Engineer: The target is small ribosomal subunit protein bS20 from Chlamydiia.

Target sequence: MATKKDGKKAKRPTADKRMIQNEKRRVQNKNFRSKVKTAIKAFDKAAKETNTESVQSTLSAAHALLDKAAKRGIFKLNKTRRTKSRLALRAAAIKA

Starting binder, a 90-residue minibinder: MSPEQLADVALYYLRQGDEKKFVKASNVLLDRVDESELHEIGEKRPELYRYLIKRFGQDDGYIEKDDGEVTEEEYAEVEEMAQEYLAALQ

This is the structural model for those sequences.
């Protein structure tokens, strides 16, 4: 059972841990941005199909994700407000 | 400048046929209101609301290119536009 050396070394550097945490955060933010895009695309599809009930449910889902993105600092507050306003205006177009 | 004043400025330039100034004022307006405020403004100003829907609600909702904030220069330009509007009310 030797302490055979292996070029394997004990793994202690703080830099490795920091790098892993940075990568995890970056991936999580990317995944969250993808969720927002998917929700907006689902809304856009519902809007194009003029399905009033789907429009309202997908609008609500997109608004909730946009609010969460702003809360996490992924999107700026003004970007979030503009996006929600444009989605609301498109939804209003379907009611007419 | 209040959301109601911004809405009046946007409507003024819409009626003048100045689409560039209408869009600039509308962007500042949409940057500042939430959904309920936008609805209330639109109920009182149906011509403006119809054009906001026509110009901004018919996009495919492609938001990736809407990353910027309204700049100080853009706010200052809209403030000058508001002064022109107020002078026209005289």
């Amino acid at each position: 059972m030797a302490t055979k050396k292996d070029g394997k070394k004990a793994k202690r550097p703080t830099a490795d841990k920091r790098m892993i945490q940075n990568e995890k955060r970056r991936v999580q933010n990317k995944n969250f941005r993808s969720k927002v895009k998917t929700a907006i695309k689902a809304f856009d599809k519902a809007a194009k199909e003029t399905n009033t009930e789907s429009v309202q449910s997908t609008l609500s889902a997109a608004h909730a994700l946009l609010d969460k993105a702003a809360k996490r600092g992924i999107f700026k507050l003004n970007k979030t407000r503009r996006t929600k306003s444009r989605l609301a205006l498109r939804a209003a177009a379907i009611k007419a | 400048m209040s959301p109601e004043q911004l809405a009046d400025v946007a409507l003024y330039y819409l009626r003048q046929g100045d689409e560039k100034k209408f869009v600039k004022a509308s962007n500042v307006l949409l940057d500042r209101v939430d959904e309920s405020e936008l609805h209330e403004i639109g109920e009182k100003r149906p011509e403006l609301y119809r054009y906001l829907i026509k110009r901004f609600g018919q996009d495919d909702g492609y938001i990736e290119k809407d990353d910027g904030e309204v700049t100080e220069e853009e706010y200052a330009e809209v403030e000058e536009m508001a002064q022109e509007y107020l002078a026209a009310l005289q």

Analyst: All structures and binding effects here are computed predictions, with no experimental measurements behind them.

Engineer: What comes of p.Asp31Ala + p.Asp60Pro + p.Ile63Leu in the binder? Asp31 touches target Asn78 and forms a salt bridge with target Arg82, Asp60 has no steady contact, and Ile63 rests on target Ile40.

Analyst: The candidate is predicted to be helpful and becomes the current lead. Ala31 keeps Asn78, Leu63 keeps Ile40, and Pro60 grazes target Arg90. Salt bridges to target Arg82 and Lys37 disappear, so the contacts don't explain the gain. Proline may steady the loop.

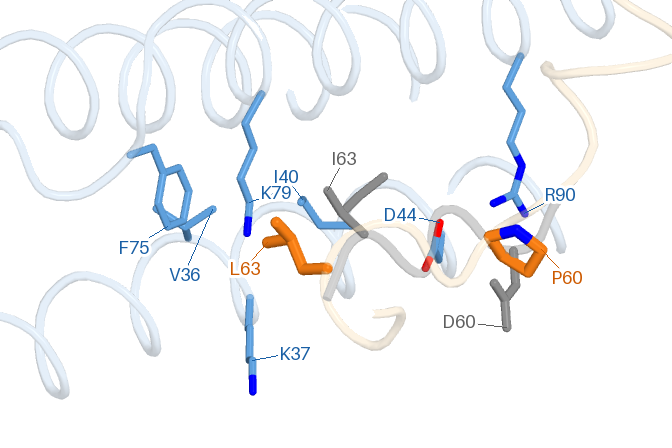
The p.Ile63Leu and p.Asp60Pro edits near target Ile40 and Arg90, with old side chains gray, new ones orange and target residues blue. These views use one predicted model apiece and draw its polar contacts as dashes; the text counts only contacts that most of the models share.

Engineer: And p.Gly57Asp + p.Gly68Trp + p.Val70Asn? Gly57 skims target Arg86, Leu89 and Arg90, while the backbones of Gly68 and Val70 hydrogen-bond to target Arg82 and Asn78, respectively.

Analyst: This is predicted to be very harmful. Both hydrogen bonds vanish, as does binder Glu69's salt bridge to target Lys76. The loop may need glycine's flexibility at 68.

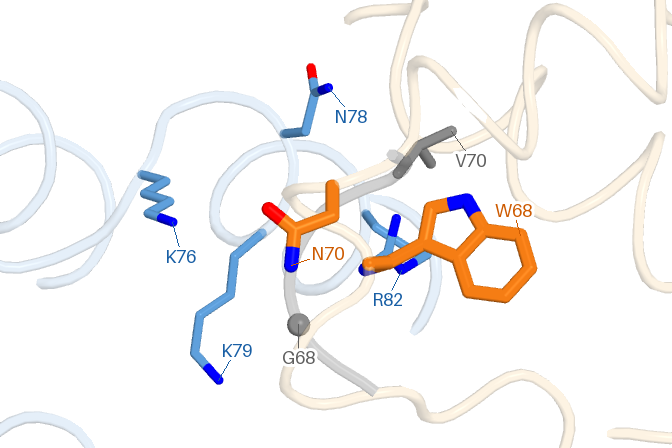
The p.Gly68Trp and p.Val70Asn edits near target Asn78 and Arg82.

Engineer: What about p.Leu52Val + p.Gly57Arg + p.Tyr62Gln? Leu52 meets target Leu89, Gly57 lightly touches the same area, and Tyr62 lies against target Arg86.

Analyst: The set is predicted to be severely harmful, leaving no reliable binding arrangement. Valine may fall short of Leu89, and arginine could repel the target's arginines.

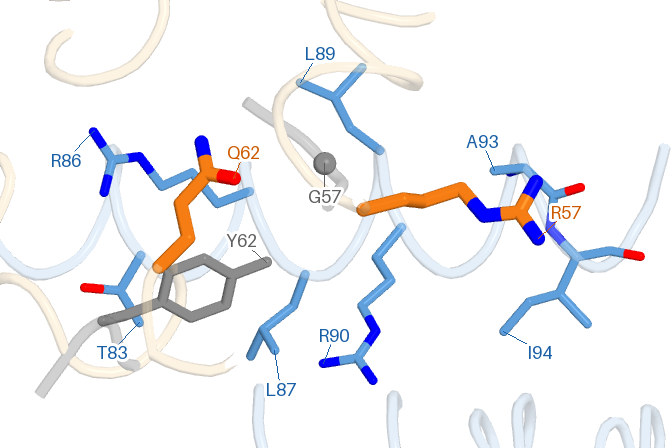
The p.Gly57Arg and p.Tyr62Gln edits, overlaid on the earlier pose, near target Arg86 and Arg90.

Engineer: Take p.Leu30Asp + p.Leu63Tyr + p.Glu69Trp. Leu30 sits against target Ser85 and Leu89, with backbone hydrogen bonds to target Arg82 and Ser85. Leu63 touches target Ile40, and Glu69 pairs with target Lys76.

Analyst: Together they are predicted to be highly harmful, and the binder cannot be placed with confidence. Putting a charge against Leu89 and removing Lys76's partner are both plausible causes.

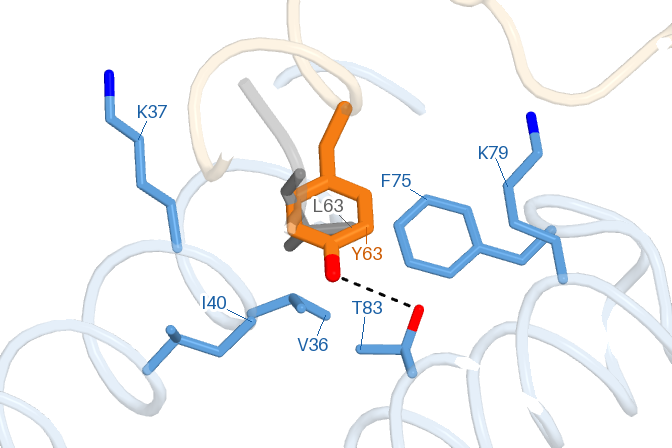
The p.Leu63Tyr edit near target Ile40 and Phe75.

Engineer: How does p.Leu30Arg + p.Asp67Glu + p.Val70Ala fare? Leu30 has those same contacts, binder Asp67 pairs with target Arg86, and Val70's backbone bonds to target Asn78.

Analyst: It too is predicted to be very harmful, with no dependable pose. Arginine at 30 would bring positive charge to an already basic helix and could spoil the nonpolar contact.

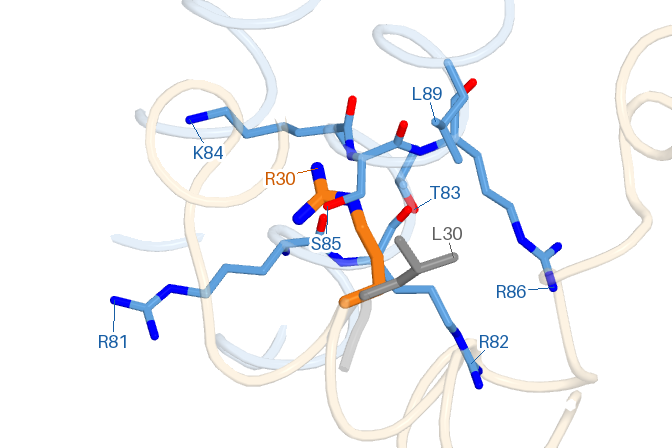
The p.Leu30Arg edit, overlaid on the earlier pose, near target Arg82, Ser85 and Leu89.

Engineer: And p.Leu30Val + p.Phe56Gln + p.Glu69Phe? Leu30 covers target Ser85 and Leu89, Phe56 leans on target Arg86, and Glu69 pairs with target Lys76.

Analyst: This combination is predicted to be strongly harmful, and no convincing complex emerges. Valine is nonpolar but may be too short, although losing the ring or the salt bridge could matter as much.

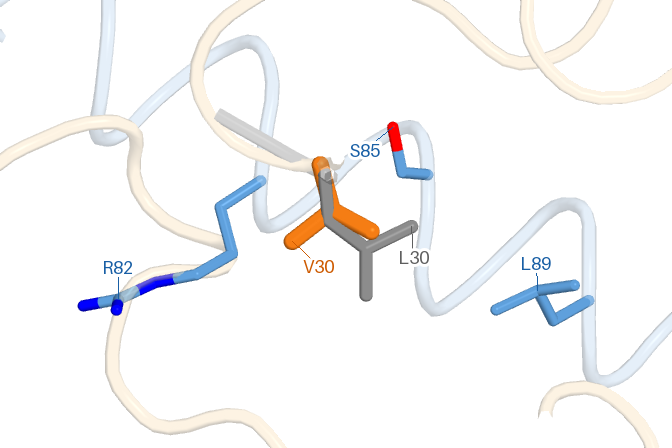
The p.Leu30Val edit, overlaid on the earlier pose, near target Ser85 and Leu89.

Engineer: What happens with p.Leu38Ser + p.Leu52Val? Both leucines contact target Leu89, and Leu38 also meets target Ser85.

Analyst: The pair is predicted to be very harmful, leaving the placement uncertain. Both side chains shrink, probably opening the hydrophobic pocket around Leu89.

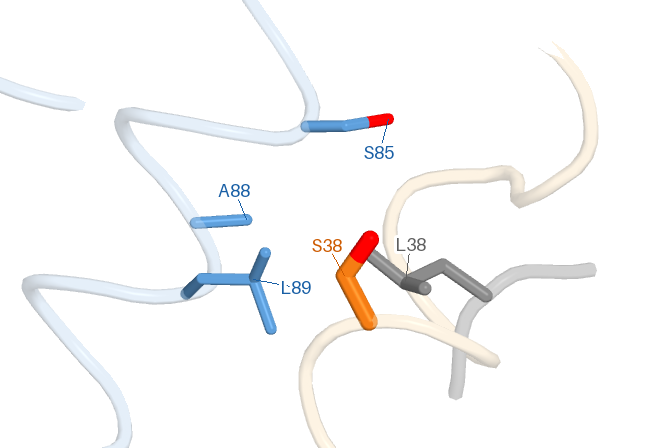
The p.Leu38Ser edit near target Ser85, Ala88 and Leu89.

Engineer: Consider p.Leu30Met + p.Val33Thr. Leu30 engages target Arg82, Ser85 and Leu89, while Val33 brushes target Arg81 and Ser85.

Analyst: That is predicted to be harmful. Thr33 changes little, but Met30 loses Leu89 and both backbone hydrogen bonds, and binder Leu38 leaves Ser85. Flexible methionine may fit less snugly than leucine.

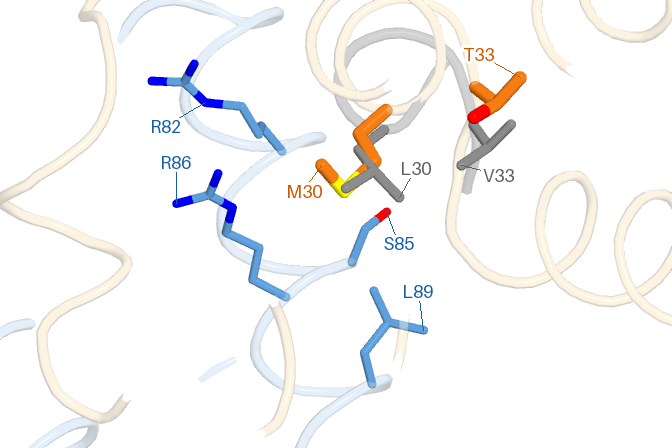
The p.Leu30Met and p.Val33Thr edits near target Arg82, Ser85 and Leu89.

Engineer: How about p.Arg32Gln + p.Gly57Pro + p.Tyr62Phe? Arg32's backbone bonds to target Arg81, Gly57 skims target Arg86, Leu89 and Arg90, and Tyr62 rests on Arg86.

Analyst: These edits are predicted to be very harmful. Gln32 keeps the bond, and Pro57 and Phe62 both reach Leu89. However, binder Tyr49 loses Leu89, and binder Glu35 loses target His63 and Lys84. Proline may distort its helix.

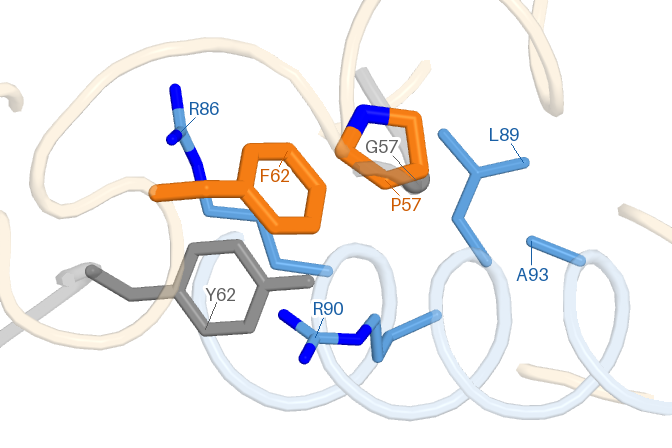
The p.Tyr62Phe and p.Gly57Pro edits near target Arg86, Leu89 and Arg90, with the old binder overlaid on the new pose.

Engineer: And p.Arg32Tyr + p.Leu63Ile? Arg32 has that backbone bond to target Arg81, and Leu63 touches target Ile40.

Analyst: This pair is predicted to be helpful and gives us a new current lead. Ile63, the starting residue, keeps Ile40, while Tyr32 grazes target Asn78 and Arg81. Binder Asn27 and Asp67 gain polar contacts with target Arg82. Removing a positive charge near these arginines may help, though neither edit appears alone.

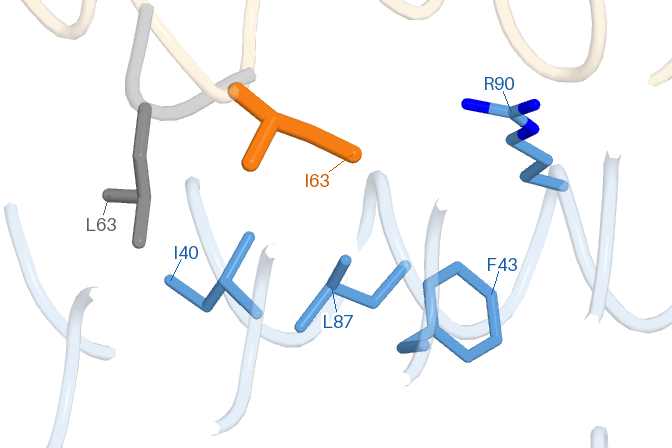
The p.Leu63Ile edit near target Ile40 and Phe43, with the old binder overlaid on the new pose.

Engineer: From there, what of p.Ala31Lys + p.Phe56Leu + p.Asp67Leu? Ala31 nestles against target Asn78 and Arg82, Phe56 brushes target Arg86 and Leu89, and Asp67 pairs with Arg82.

Analyst: The candidate is predicted to be severely harmful and has no trustworthy pose. Adding lysine beside Arg82 while removing its acidic partner probably creates repulsion.

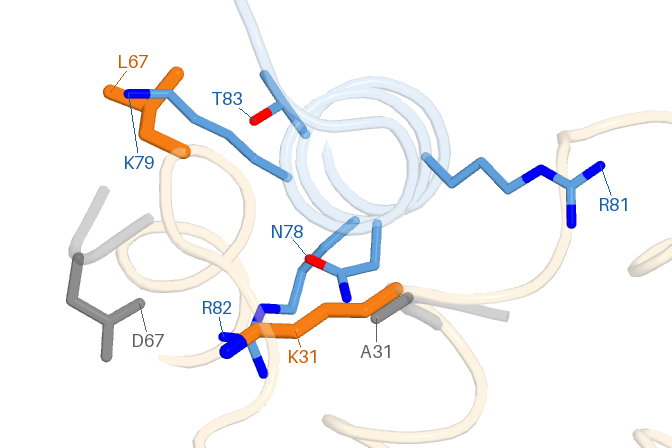
The p.Asp67Leu and p.Ala31Lys edits, overlaid on the earlier pose, near target Asn78 and Arg82.

Engineer: And p.Leu30Met + p.Ile53Trp + p.Tyr62His? Leu30 holds target Arg82, Ser85 and Leu89, Ile53 covers target Ala92 and Ala93, and Tyr62 meets target Arg86.

Analyst: The trio is predicted to be very harmful. Met30 keeps leucine's contacts this time, Trp53 reaches target Ala96, and His62 hydrogen-bonds to Arg86. Yet salt bridges to target Lys84 and Arg82 break, perhaps because bulky tryptophan disturbs the fit.

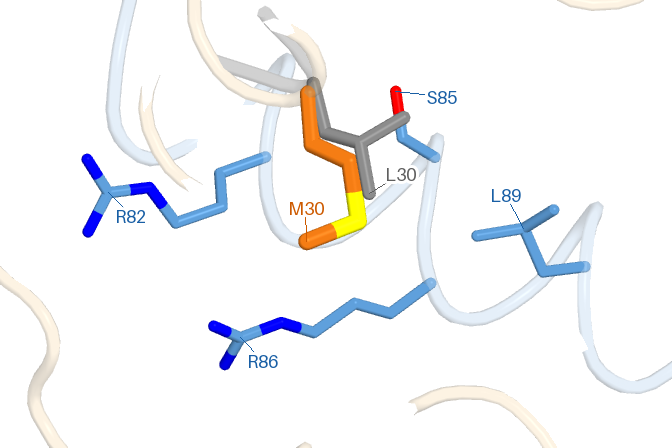
The p.Leu30Met edit near target Arg82, Ser85, Arg86 and Leu89.

Engineer: What does p.Asn27Gln + p.Asp34Tyr do? Asn27 hydrogen-bonds to target Arg82 and Arg86, and Asp34 just reaches target Arg81.

Analyst: It is predicted to be harmful. Tyr34 gains packing and a hydrogen bond with Arg81, but Gln27 loses both bonds. The longer amide may be poorly positioned.

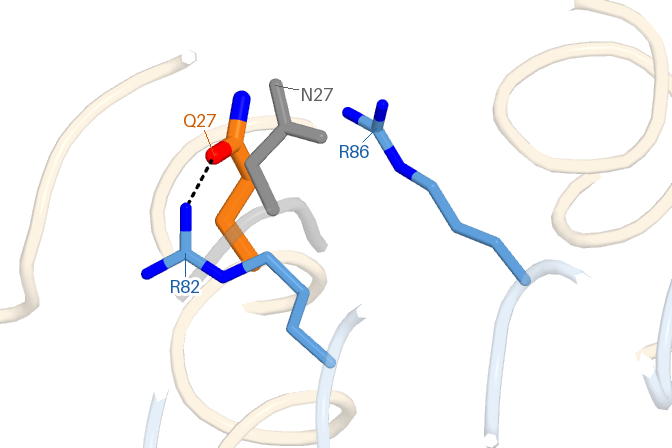
The p.Asn27Gln edit near target Arg82 and Arg86.

Engineer: Take p.Leu30Phe + p.Ala31Leu. Leu30 bonds to target Arg82 and Ser85 and touches target Leu89, while Ala31 sits against target Asn78 and Arg82.

Analyst: Enlarging both is predicted to be highly harmful. Phe30 still packs there and Leu31 keeps Asn78, but the hydrogen bonds from binder positions 27 and 30 are gone. Extra bulk probably prevents the helices from approaching closely.

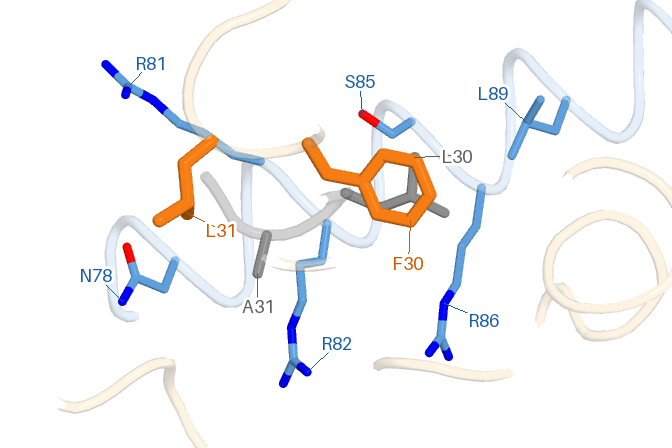
The p.Leu30Phe and p.Ala31Leu edits near target Asn78, Arg82, Ser85 and Leu89.

Engineer: And p.Ala31Lys + p.Glu35His? Ala31 touches target Asn78 and Arg82. Glu35 pairs with target Lys84 but lies near the target's own Asp67, a like charge.

Analyst: This is predicted to be very harmful, with no credible placement. Both candidates carrying Lys31 end this way, which casts suspicion on a long, positive side chain beside Arg82.

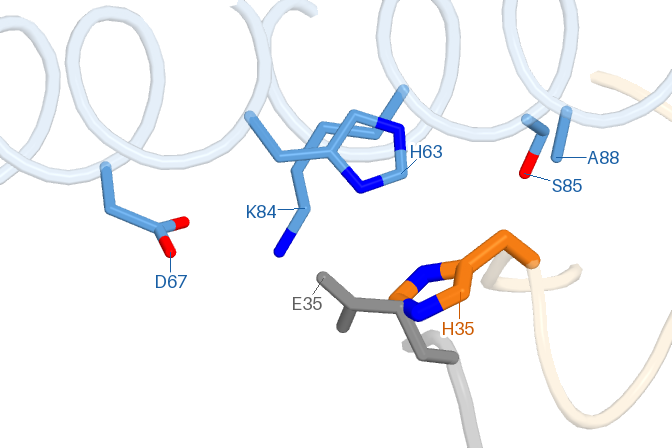
The p.Glu35His edit near target His63, Asp67 and Lys84.

Engineer: What about p.Ala31Gln + p.Glu35Val, starting from those same contacts?

Analyst: The result is predicted to be harmful. Gln31 hydrogen-bonds to target Arg82, and Val35 settles against target His63, Lys84 and Ala88. However, binder Asn27 and Leu30 lose their bonds to Arg82, again suggesting crowding at 31.

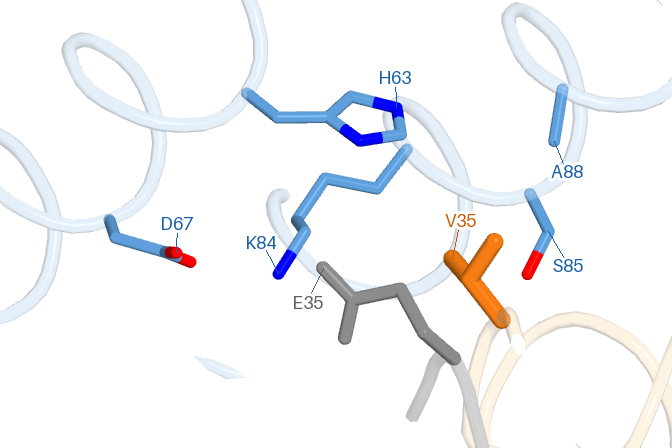
The p.Glu35Val edit near target His63, Lys84 and Ala88.

Engineer: How does p.Glu37Lys + p.Tyr62Asp compare? Glu37 grazes target Arg81, and Tyr62 lies on target Arg86.

Analyst: It is predicted to be harmful. Neither new residue keeps a steady contact, and binder Val70 loses target Asn78. Aspartate apparently cannot replace the ring's packing, even near an arginine.

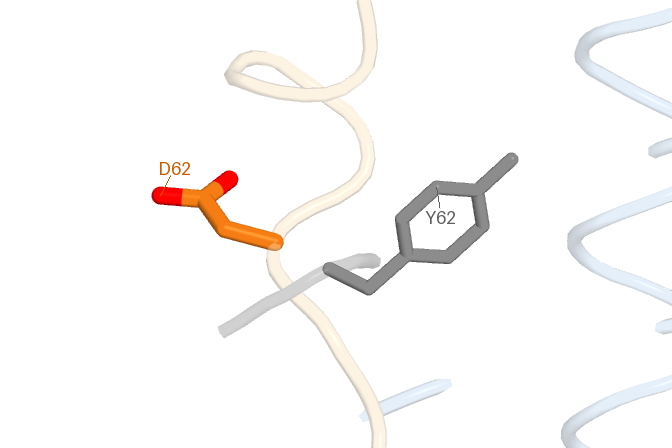
The p.Tyr62Asp edit, with the old binder overlaid on the new pose and no target residue close enough to draw.

Engineer: And p.Glu35Lys + p.Tyr62Asp + p.Asp67Glu? Glu35 sits by target Lys84 and Asp67, Tyr62 meets target Arg86, and binder Asp67 pairs with target Arg82.

Analyst: These are predicted to be strongly harmful. The binder shifts, Lys35 and Asp62 find no steady partners, and Glu67 has a backbone bond to Arg82 in place of the salt bridge. Repulsion between Lys35 and Lys84 may contribute.

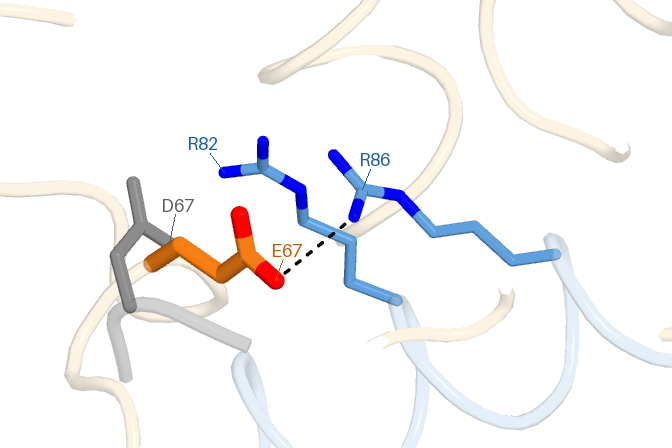
The p.Asp67Glu edit near target Arg82 and Arg86.

Engineer: What about p.Gln5Thr + p.Lys24Leu + p.Glu35Ile? Gln5 and Lys24 have no steady target contacts, and Glu35 lies between target Lys84 and Asp67.

Analyst: The candidate is predicted to be helpful and becomes the current lead. Thr5 and Leu24 make no lasting contacts, while Ile35 fits against target His63 and Lys84. Binder Phe56 gains target Leu89 and binder Tyr62 gains target Lys41, although some polar contacts go. Trading the Lys84 salt bridge for packing without repulsion from Asp67 may pay off, but Val35 packs similarly in a losing candidate, so the credit remains uncertain.

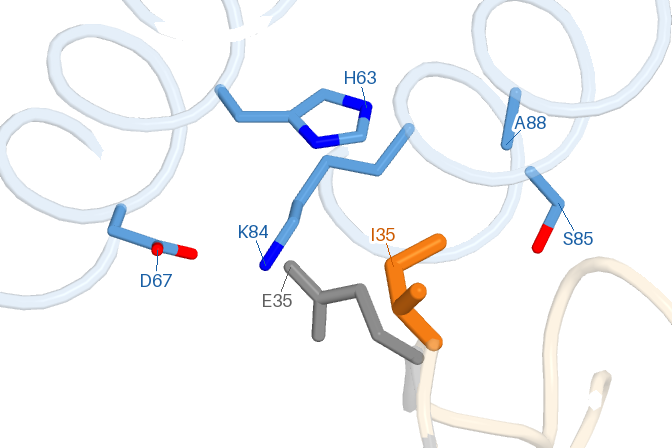
The p.Glu35Ile edit near target His63, Asp67 and Lys84.

Engineer: Which design is best overall?

Analyst: That one, and it is predicted to be far better than the start, with a confidently modelled interface. It carries p.Gln5Thr + p.Lys24Leu + p.Asp31Ala + p.Arg32Tyr + p.Glu35Ile + p.Asp60Pro, with position 63 back at isoleucine.

Final sequence: MSPETLADVALYYLRQGDEKKFVLASNVLLAYVDISELHEIGEKRPELYRYLIKRFGQDPGYIEKDDGEVTEEEYAEVEEMAQEYLAALQ

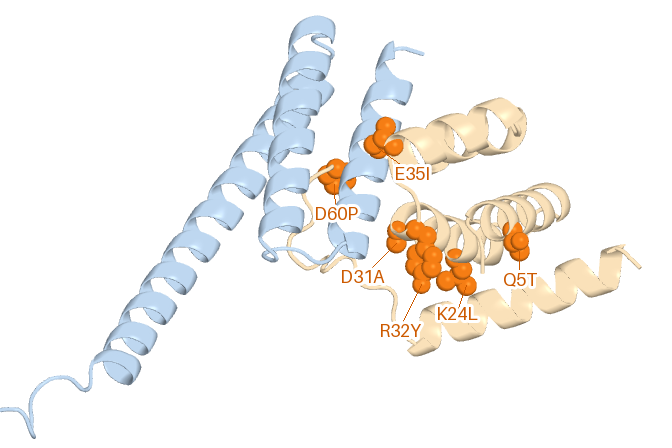
The final complex, with the target pale blue, the binder pale orange and side chains that differ from the start as orange spheres.

Engineer: So what does this target want from a binder?

Analyst: The predictions favor a hydrophobic cluster around target Leu89, formed by binder Leu30, Leu38, Tyr49, Leu52 and Phe56, with Ile53 over target Ala92 and Ala93. Every candidate replacing Leu30 does worse. A small alanine at 31 appears to let the backbone at 27 and 30 hydrogen-bond to target Arg82.

Around that core, they favor binder Tyr32 by target Asn78 and Arg81, Ile35 against target His63 and Lys84, and Tyr62 against target Lys37, Ile40 and Lys41. Acidic binder Glu69 and Glu74 complement target Lys76 and Arg82.

They argue against shrinking the core leucines, adding bulk at 30 or 31, replacing Gly57 or Tyr62, and facing the basic helix with positive charge. Because the edits come in groups, each of these preferences is an inference.